The target was a response regulator from a Sphingobacteriaceae bacterium, possibly a single domain of the full protein. Its binding site combined a helical face with neighboring loops.

Target sequence: MRKILVIDDDTGVLELVEEILNYEGYQVVPLTFCQDILLTISQYDPALIIMDYFLNGINGGALCQLIKQTDATAHLPVLLYSAYPDIKRDLDHFGCDAFLAKPFDITELTQTVSTLLQMNADFLI

The starting design was a 67-residue minibinder with two helices: SIPELVEAARAEHKATVAPLSKKMDEAHATPDKKKKKEMMEAVMEEWKGFVKAQLAFLLEMRRRAQQ

The predicted pose of the binder on its target:
């Protein structure tokens, strides 16, 4: 069962990303905010996490860093996306597994997601 | 054929998104914060429209292929 957690406070983008991923056969848990990322991961048990870098002023990179620092969740692939190019310089610091600059095309998203989900499947073997 | 139409549509959508990336670069180069935000929002609204159209086309092609 491949659940994808998608966190984005832009409801229009969130809906489109959900529809794209549903078209590819993935189950999506869409959230417009996340108060506690580790609790949310425990609740939904996702195979992949997609986050906007800016979440109502909260730093999605910092959430990614917390996920990667926590033994129970460090193996989960994290995709960050953002309309702001400056975060490319900080990606190694956050430890995300992939980054997409907005705007991106449908194939760019679905190919990245497919690659990240294969990484998780290989890790759990 | 339907698979060929789908591949052509995906290529066309990629070509449609590339100019939006340029417009986003122009927005980021804009010094006035209010104008920058307006330009970025306009790009994202245009992007949402293109993605909606492509996804609707892909769903219709899938529906036809299942008939």
């Amino acid at each position: 069962m491949r659940k994808i957690l998608v966190i984005d406070d832009d409801t229009g983008v969130l809906e489109l990303v959900e529809e794209i991923l549903n078209y590819e056969g993935y189950q999506v848990v869409p959230l417009t905010f996340c108060q506690d990322i580790l609790l949310t991961i425990s609740q939904y048990d996702p195979a992949l996490i997609i986050m906007d870098y800016f979440l109502n002023g909260i730093n999605g990179g910092a959430l990614c860093q917390l996920i990667k620092q926590t033994d129970a969740t460090a193996h989960l692939p994290v995709l960050l996306y953002s309309a702001y190019p400056d975060i490319k310089r900080d990606l190694d610091h956050f430890g995300c597994d992939a980054f997409l600059a907005k705007p991106f095309d449908i194939t760019e998203l679905t190919q990245t997601v497919s690659t990240l989900l294969q990484m998780n499947a290989d890790f759990l073997i | 054929s339907i698979p060929e139409l789908v591949e052509a549509a995906r290529a066309e959508h990629k070509a449609t998104v590339a100019p939006l990336s340029k417009k986003m670069d122009e927005a980021h180069a804009t010094p006035d914060k209010k104008k920058k935000k307006e330009m970025m929002e306009a790009v994202m609204e245009e992007w949402k429209g293109f993605v909606k159209a492509q996804l609707a086309f892909l769903l219709e092609m899938r529906r036809r292929a299942q008939q």

All structures and changes in binding described here were computed, not measured.

Binder helix 1 ran along the target's loops, with V17 and M24 against target P103 and H28 hydrogen-bonded to the backbone of target A83. Helix 2 set W47 among target V13, P103 and F104, paired K48 with target D10, and continued past target L16 and I20 to Y23. Each candidate was built on the running best, initially this design, and every swap refers to a binder residue.

The first candidate tried V51Q + L59V, and predicted binding dropped. On helix 2, V51 had touched target L16, I20 and I106. Glutamine kept only L16 of these, while adding a hydrogen bond to the backbone of target F104. Position 59 still met target Y23. A polar amide may have suited the greasy patch poorly, though neither swap was tested alone.

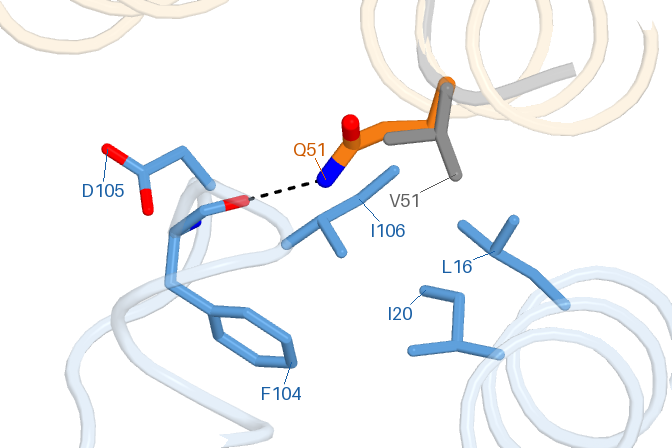
V51Q near target L16, I20, F104 and I106, with the old side chain gray, the new one orange and target residues blue. Each close-up shows one of several predicted models, with close polar atoms joined by dashes; only those that persist from model to model count as bonds in the text.

Our calculations indicated that R10->M + Q54->L favored complex formation. On helix 1, R10 had only grazed target Y23, E24 and T107, whereas methionine settled against target I106. Leucine at 54 kept glutamine's contact with that same isoleucine, and binder H13 gained packing and a backbone hydrogen bond there. Nonpolar neighbors plausibly suited target I106 better. Both swaps were carried forward as the running best.

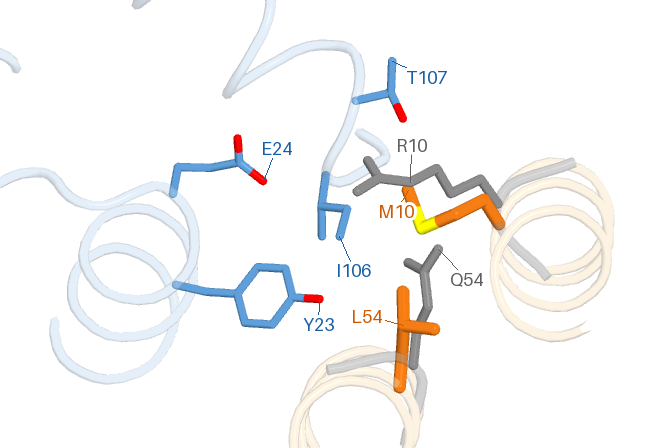
R10->M + Q54->L beside target Y23, E24, I106 and T107.

In the modelled complex, M10->R + P19->E was roughly affinity-neutral and was not kept. The restored arginine only brushed target I106 and its surroundings, and binder position 19 had no lasting contact in either form. Since giving up methionine cost little, L54 probably supplied most of the preceding gain.

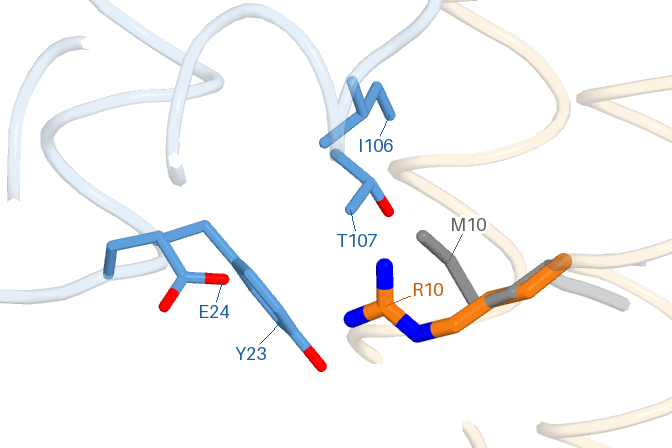
M10->R beside target Y23, E24, I106 and T107.

The predicted effect of H13->R + H28->Y on affinity was detrimental. On helix 1, R13 traded histidine's hold on target I106 for a salt bridge with target D105 and a hydrogen bond to T107. Binder Y28 still lay against target Y84 and P85 but lost the bond to A83. The new polar contacts apparently could not make up for two lost hydrogen bonds to the target's backbone.

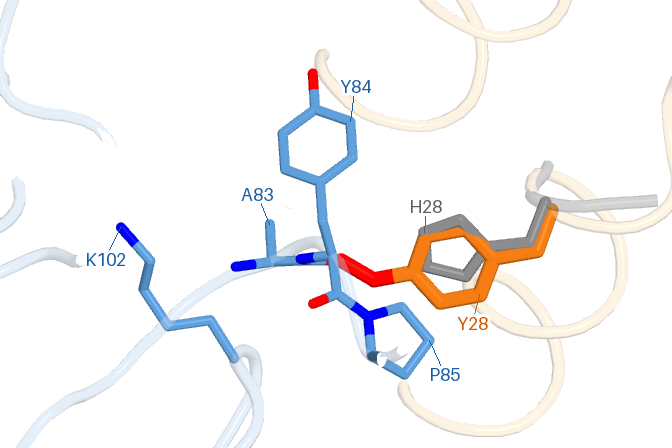
H28->Y among target A83, Y84, P85 and K102.

For H13->L + R62->Y, computed affinity was severely compromised. Leucine, whose side chain cannot hydrogen-bond, merely skimmed target D105 and I106. Near the end of helix 2, R62 had rested on target Y23 and bonded to its backbone, while tyrosine found no stable partner. Either loss, or both, could have caused the large decline.

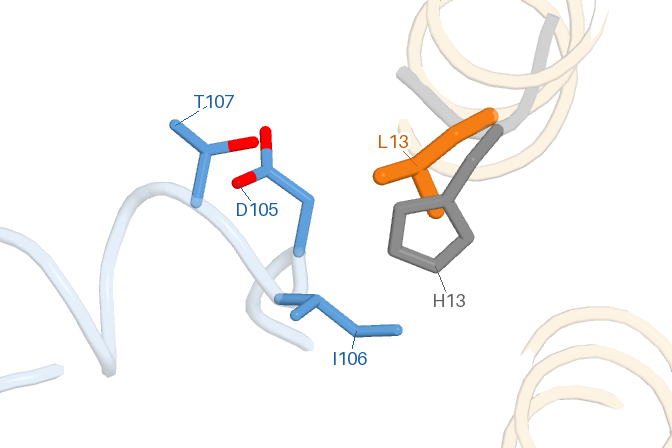
H13->L near target D105, I106 and T107.

Against the target, the L58->I form was predicted to perform worse than the running best. Both isomers reached target Y23 from helix 2, but binder V51 lost its contact with target I106. Isoleucine branches closer to the backbone, and that difference in shape may have disturbed packing farther along the helix.

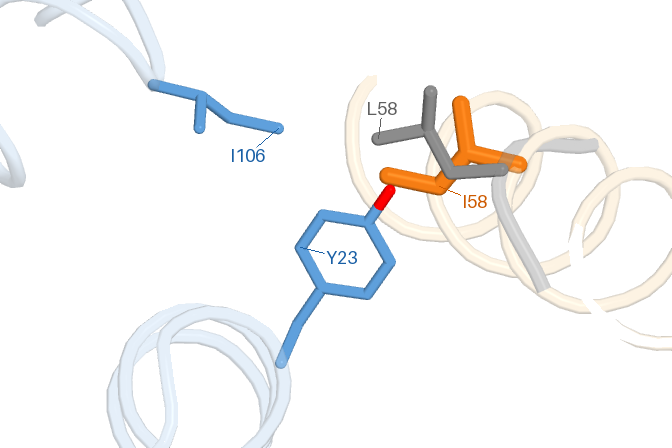
L58->I with target Y23 and I106.

Another candidate tried L20->F, and binding fell in the model. Phenylalanine on helix 1 made fuller contact with target P103 than leucine had. However, three helix 2 contacts disappeared: V43 with target P103, W47 with target V13, and L55 with target E19. The ring seemed to gain its place at the expense of existing packing.

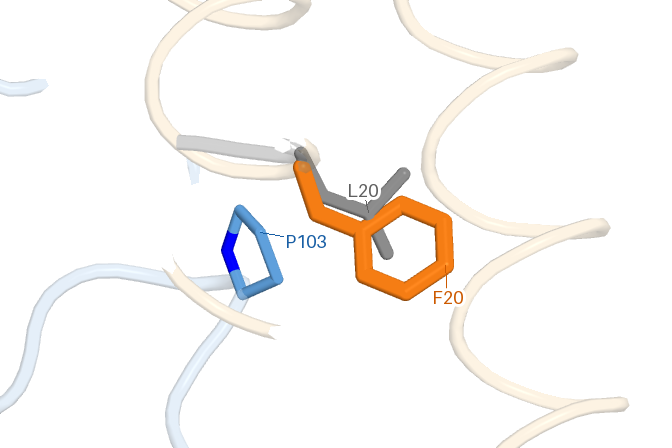
L20->F next to target P103.

Calculations indicated that H13->N + M40->Q strongly disfavored complex formation. Asparagine preserved the packing and backbone hydrogen bond at target I106 but lost target D105. On helix 2, glutamine gave up methionine's contacts with target A83 and Y84, and the binder shifted. Retaining that hydrogen bond was not enough, although the cost of each swap remained unresolved.

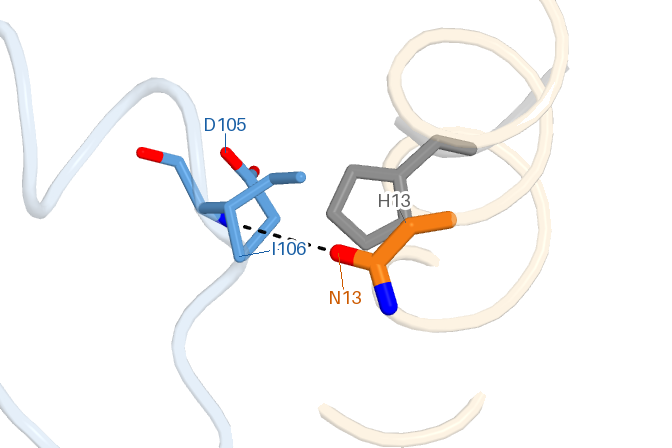
H13->N beside target D105 and I106.

For the bound design, L55->A was predicted to reduce affinity. Leucine on helix 2 had covered target E19 and I20. With alanine, the binder repositioned, position 55 met target E15 and L16, and binder H13 lost its hydrogen bond to target I106. A methyl group was probably too small to replace leucine's packing.

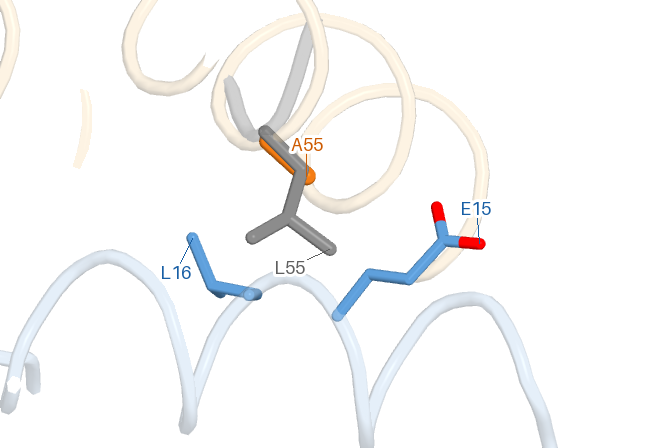
L55->A near target E15 and L16, with the old binder laid onto the new pose.

The expected effect of L20->V + L58->Q on affinity was unfavorable. Valine engaged target P103 and glutamine still touched target Y23, so the direct contacts explained little. Elsewhere, binder V17, H28 and W47 lost touch with target F104, Y84 and V13, respectively, suggesting a looser overall fit.

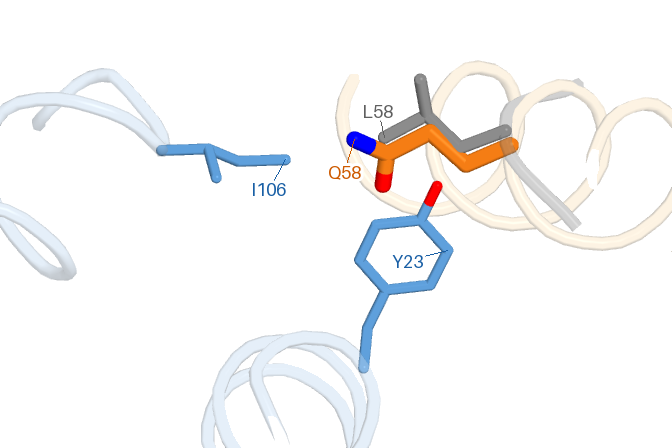
L58->Q with target Y23 and I106.

Predicted affinity for W47->F + L54->Q was greatly compromised. Phenylalanine retained target P103 and F104 but no longer reached V13 and, lacking the indole NH, lost the hydrogen bond to the F104 backbone. Glutamine at 54 made only glancing contact with target I106. Binder V17 also slipped from target F104 and D105. This candidate alone could not separate the two helix 2 swaps.

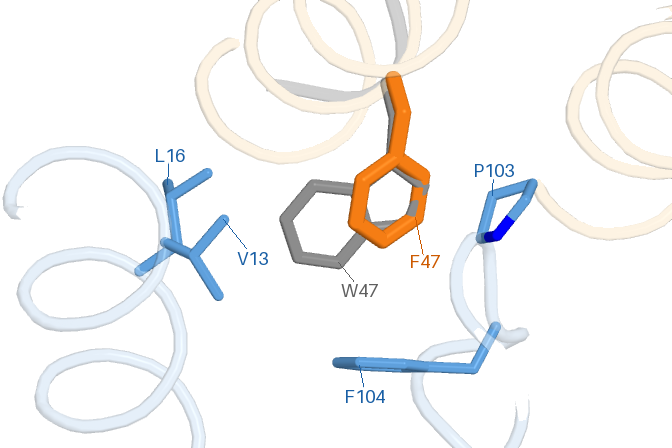
W47->F among target V13, L16, P103 and F104.

The K52->P + R62->N form performed far worse than the running best in the calculations. Proline made firmer contact with target L16 than lysine had, but it lacks a backbone NH and may have strained helix 2. Asparagine stayed against target Y23 without arginine's hydrogen bond to its backbone, offering a second possible cause.

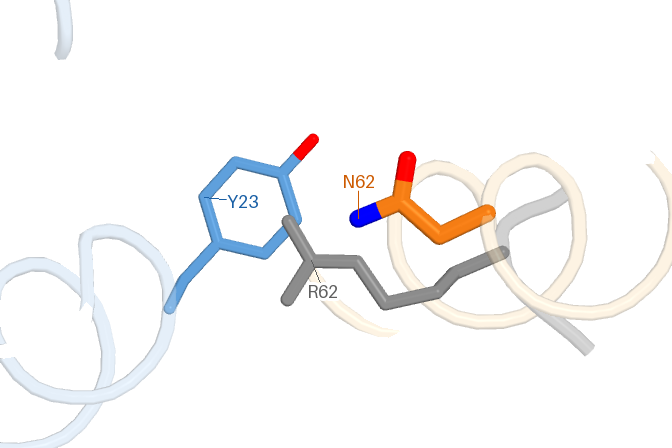
R62->N next to target Y23.

When L20->N + M24->L was tried, modelled binding dropped. On helix 1, asparagine touched target P103, while position 24 left that proline for target A83. Binder V43 also lost target P103, and binder W47 lost target V13. Replacing nonpolar cover on the proline ring with an amide was plausibly a poor exchange.

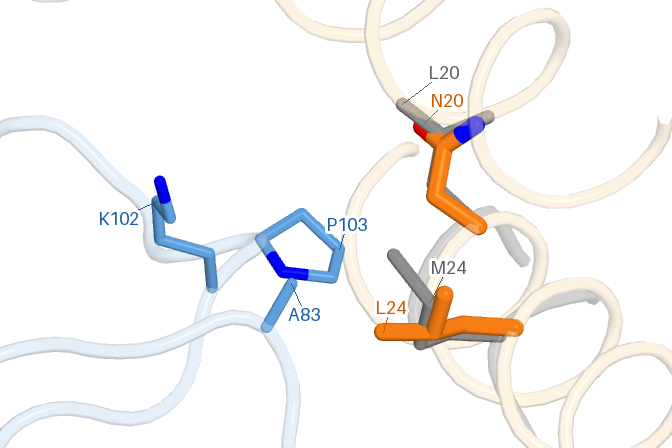
L20->N + M24->L near target A83, K102 and P103.

Our calculations indicated that A11->E + A65->L was about neutral toward complex formation. Neither position, one on each helix, held a steady contact with the target before or after. The added charge and bulk probably lay too far from the interface to matter, and the running best stayed unchanged.

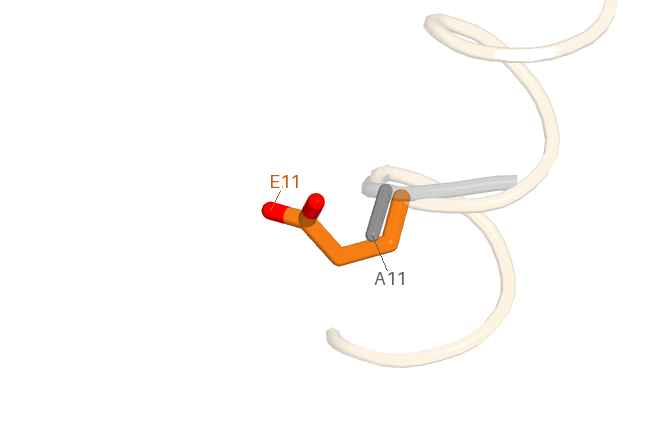
A11->E, with no target residue close enough to be drawn.

In the computed complex, L55->N was a strongly affinity-reducing change. Asparagine scarcely reached target E19 and I20, where leucine had been seated. A new contact between binder W47 and target K102 did not compensate. Together with the alanine result, this suggested that position 55 needed both bulk and nonpolar character.

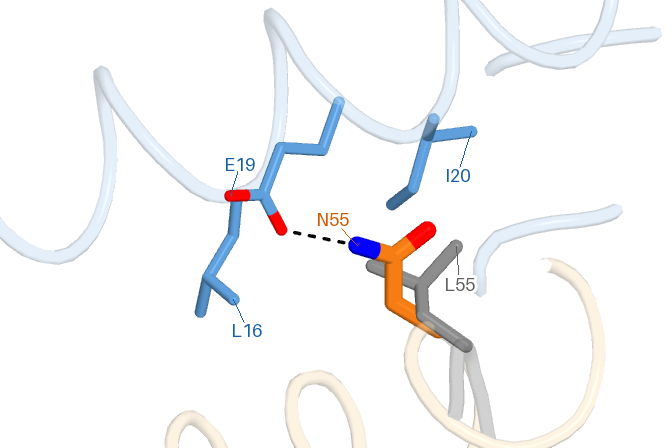
L55->N facing target L16, E19 and I20.

For W47->F + L55->I, essentially no effect on affinity was predicted, and the pair was not adopted. Isoleucine maintained the contacts with target E19 and I20, consistent with a need for nonpolar bulk. Phenylalanine again lost target V13 and the bond to target F104. Unless isoleucine offset a penalty, the smaller ring was tolerated, pointing to L54->Q as the likelier cause of the steep fall with W47->F + L54->Q.

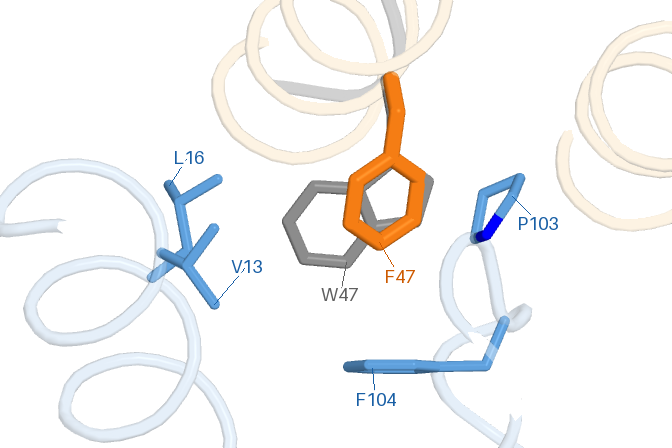
W47->F beside target V13, L16, P103 and F104.

With K52->V, predicted affinity was largely unaltered, and the swap was set aside. Valine on helix 2 leaned on target L16, which lysine had only grazed. Binder K14 gained target D105, while binder V51 lost target I106, so the gains and losses may have cancelled.

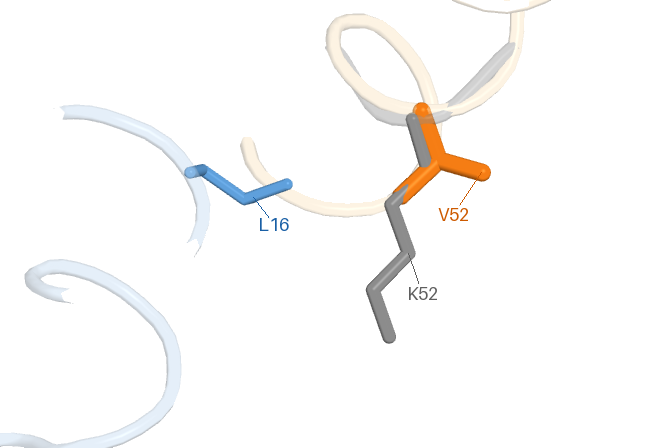
K52->V next to target L16.

Against the target, H13->Y + M24->W was expected to perform far worse than the running best. Tyrosine still touched target I106 but redirected its hydrogen bond to the backbone of target F104. Tryptophan met target A83 instead of P103. The binder moved, and its H28 lost the bond to target A83. Two enlarged side chains may have prevented helix 1 from seating as before.

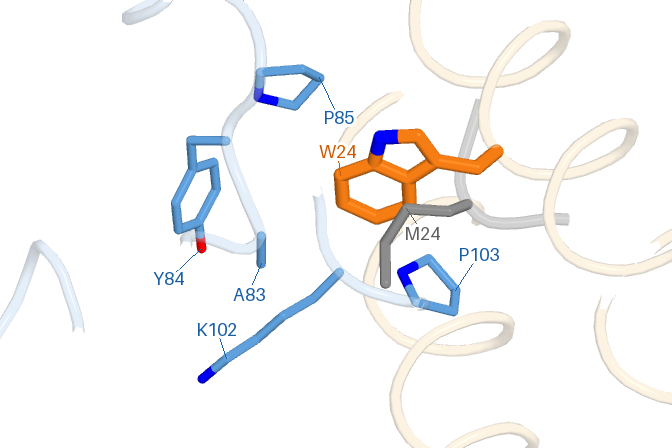
M24->W among target A83, Y84, P85, K102 and P103.

A further candidate tried V6->I, and predicted binding rose. Near the start of helix 1, valine had made no lasting contact, while isoleucine, one carbon larger, reached target Y23. Binder M10 gained target I20 and T107, and binder K14 gained target D105. These additions apparently outweighed the separation of binder H28 from target Y84 and binder K48 from target G12 and L16. This candidate became the running best.

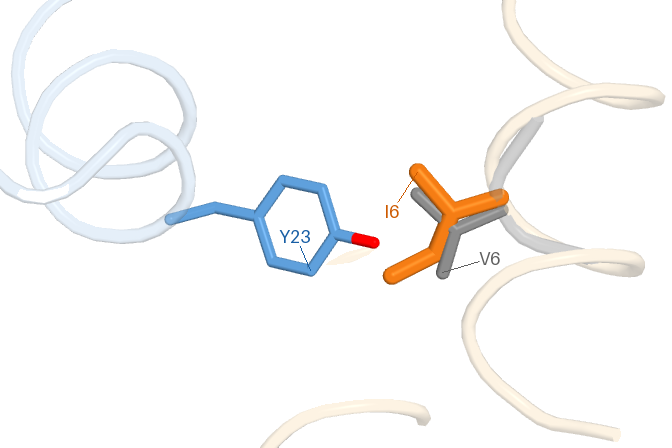
V6->I beside target Y23, with the old binder laid onto the new pose.

The best design overall carried V6->I + R10->M + Q54->L. It was predicted to bind far better than the starting design, and its interface was modelled with confidence.

Final sequence: SIPELIEAAMAEHKATVAPLSKKMDEAHATPDKKKKKEMMEAVMEEWKGFVKALLAFLLEMRRRAQQ

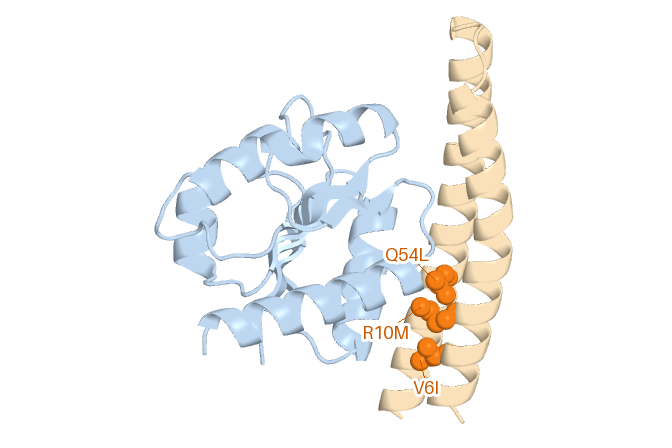
The final complex, with the target pale blue, the binder pale orange and side chains that differ from the start shown as orange spheres.

For this target, the predictions favored nonpolar side chains of well-matched size across the patch formed by target L16, I20, Y23 and I106. Single swaps supported isoleucine at binder position 6, leucine at 58 and a substantial aliphatic residue at 55. Paired swaps pointed to leucine at 54 and, less directly, valine at 51, while methionine at 10 appeared optional.

Along the target's loops, the favored designs kept an aromatic ring at binder position 47 and methionines at 24 and 40. They also kept binder H13 and H28, which hydrogen-bonded to the target backbone at I106 and A83. Binder R62 was retained too, ending in a salt bridge with target E19. The evidence for these positions came from paired swaps, so their individual contributions remained uncertain.

The predictions argued against small or polar residues at binder position 55, extra bulk at 20 and, more tentatively, amides at other packing positions or proline within helix 2. They favored a new contact only when the rest of the interface stayed largely in place.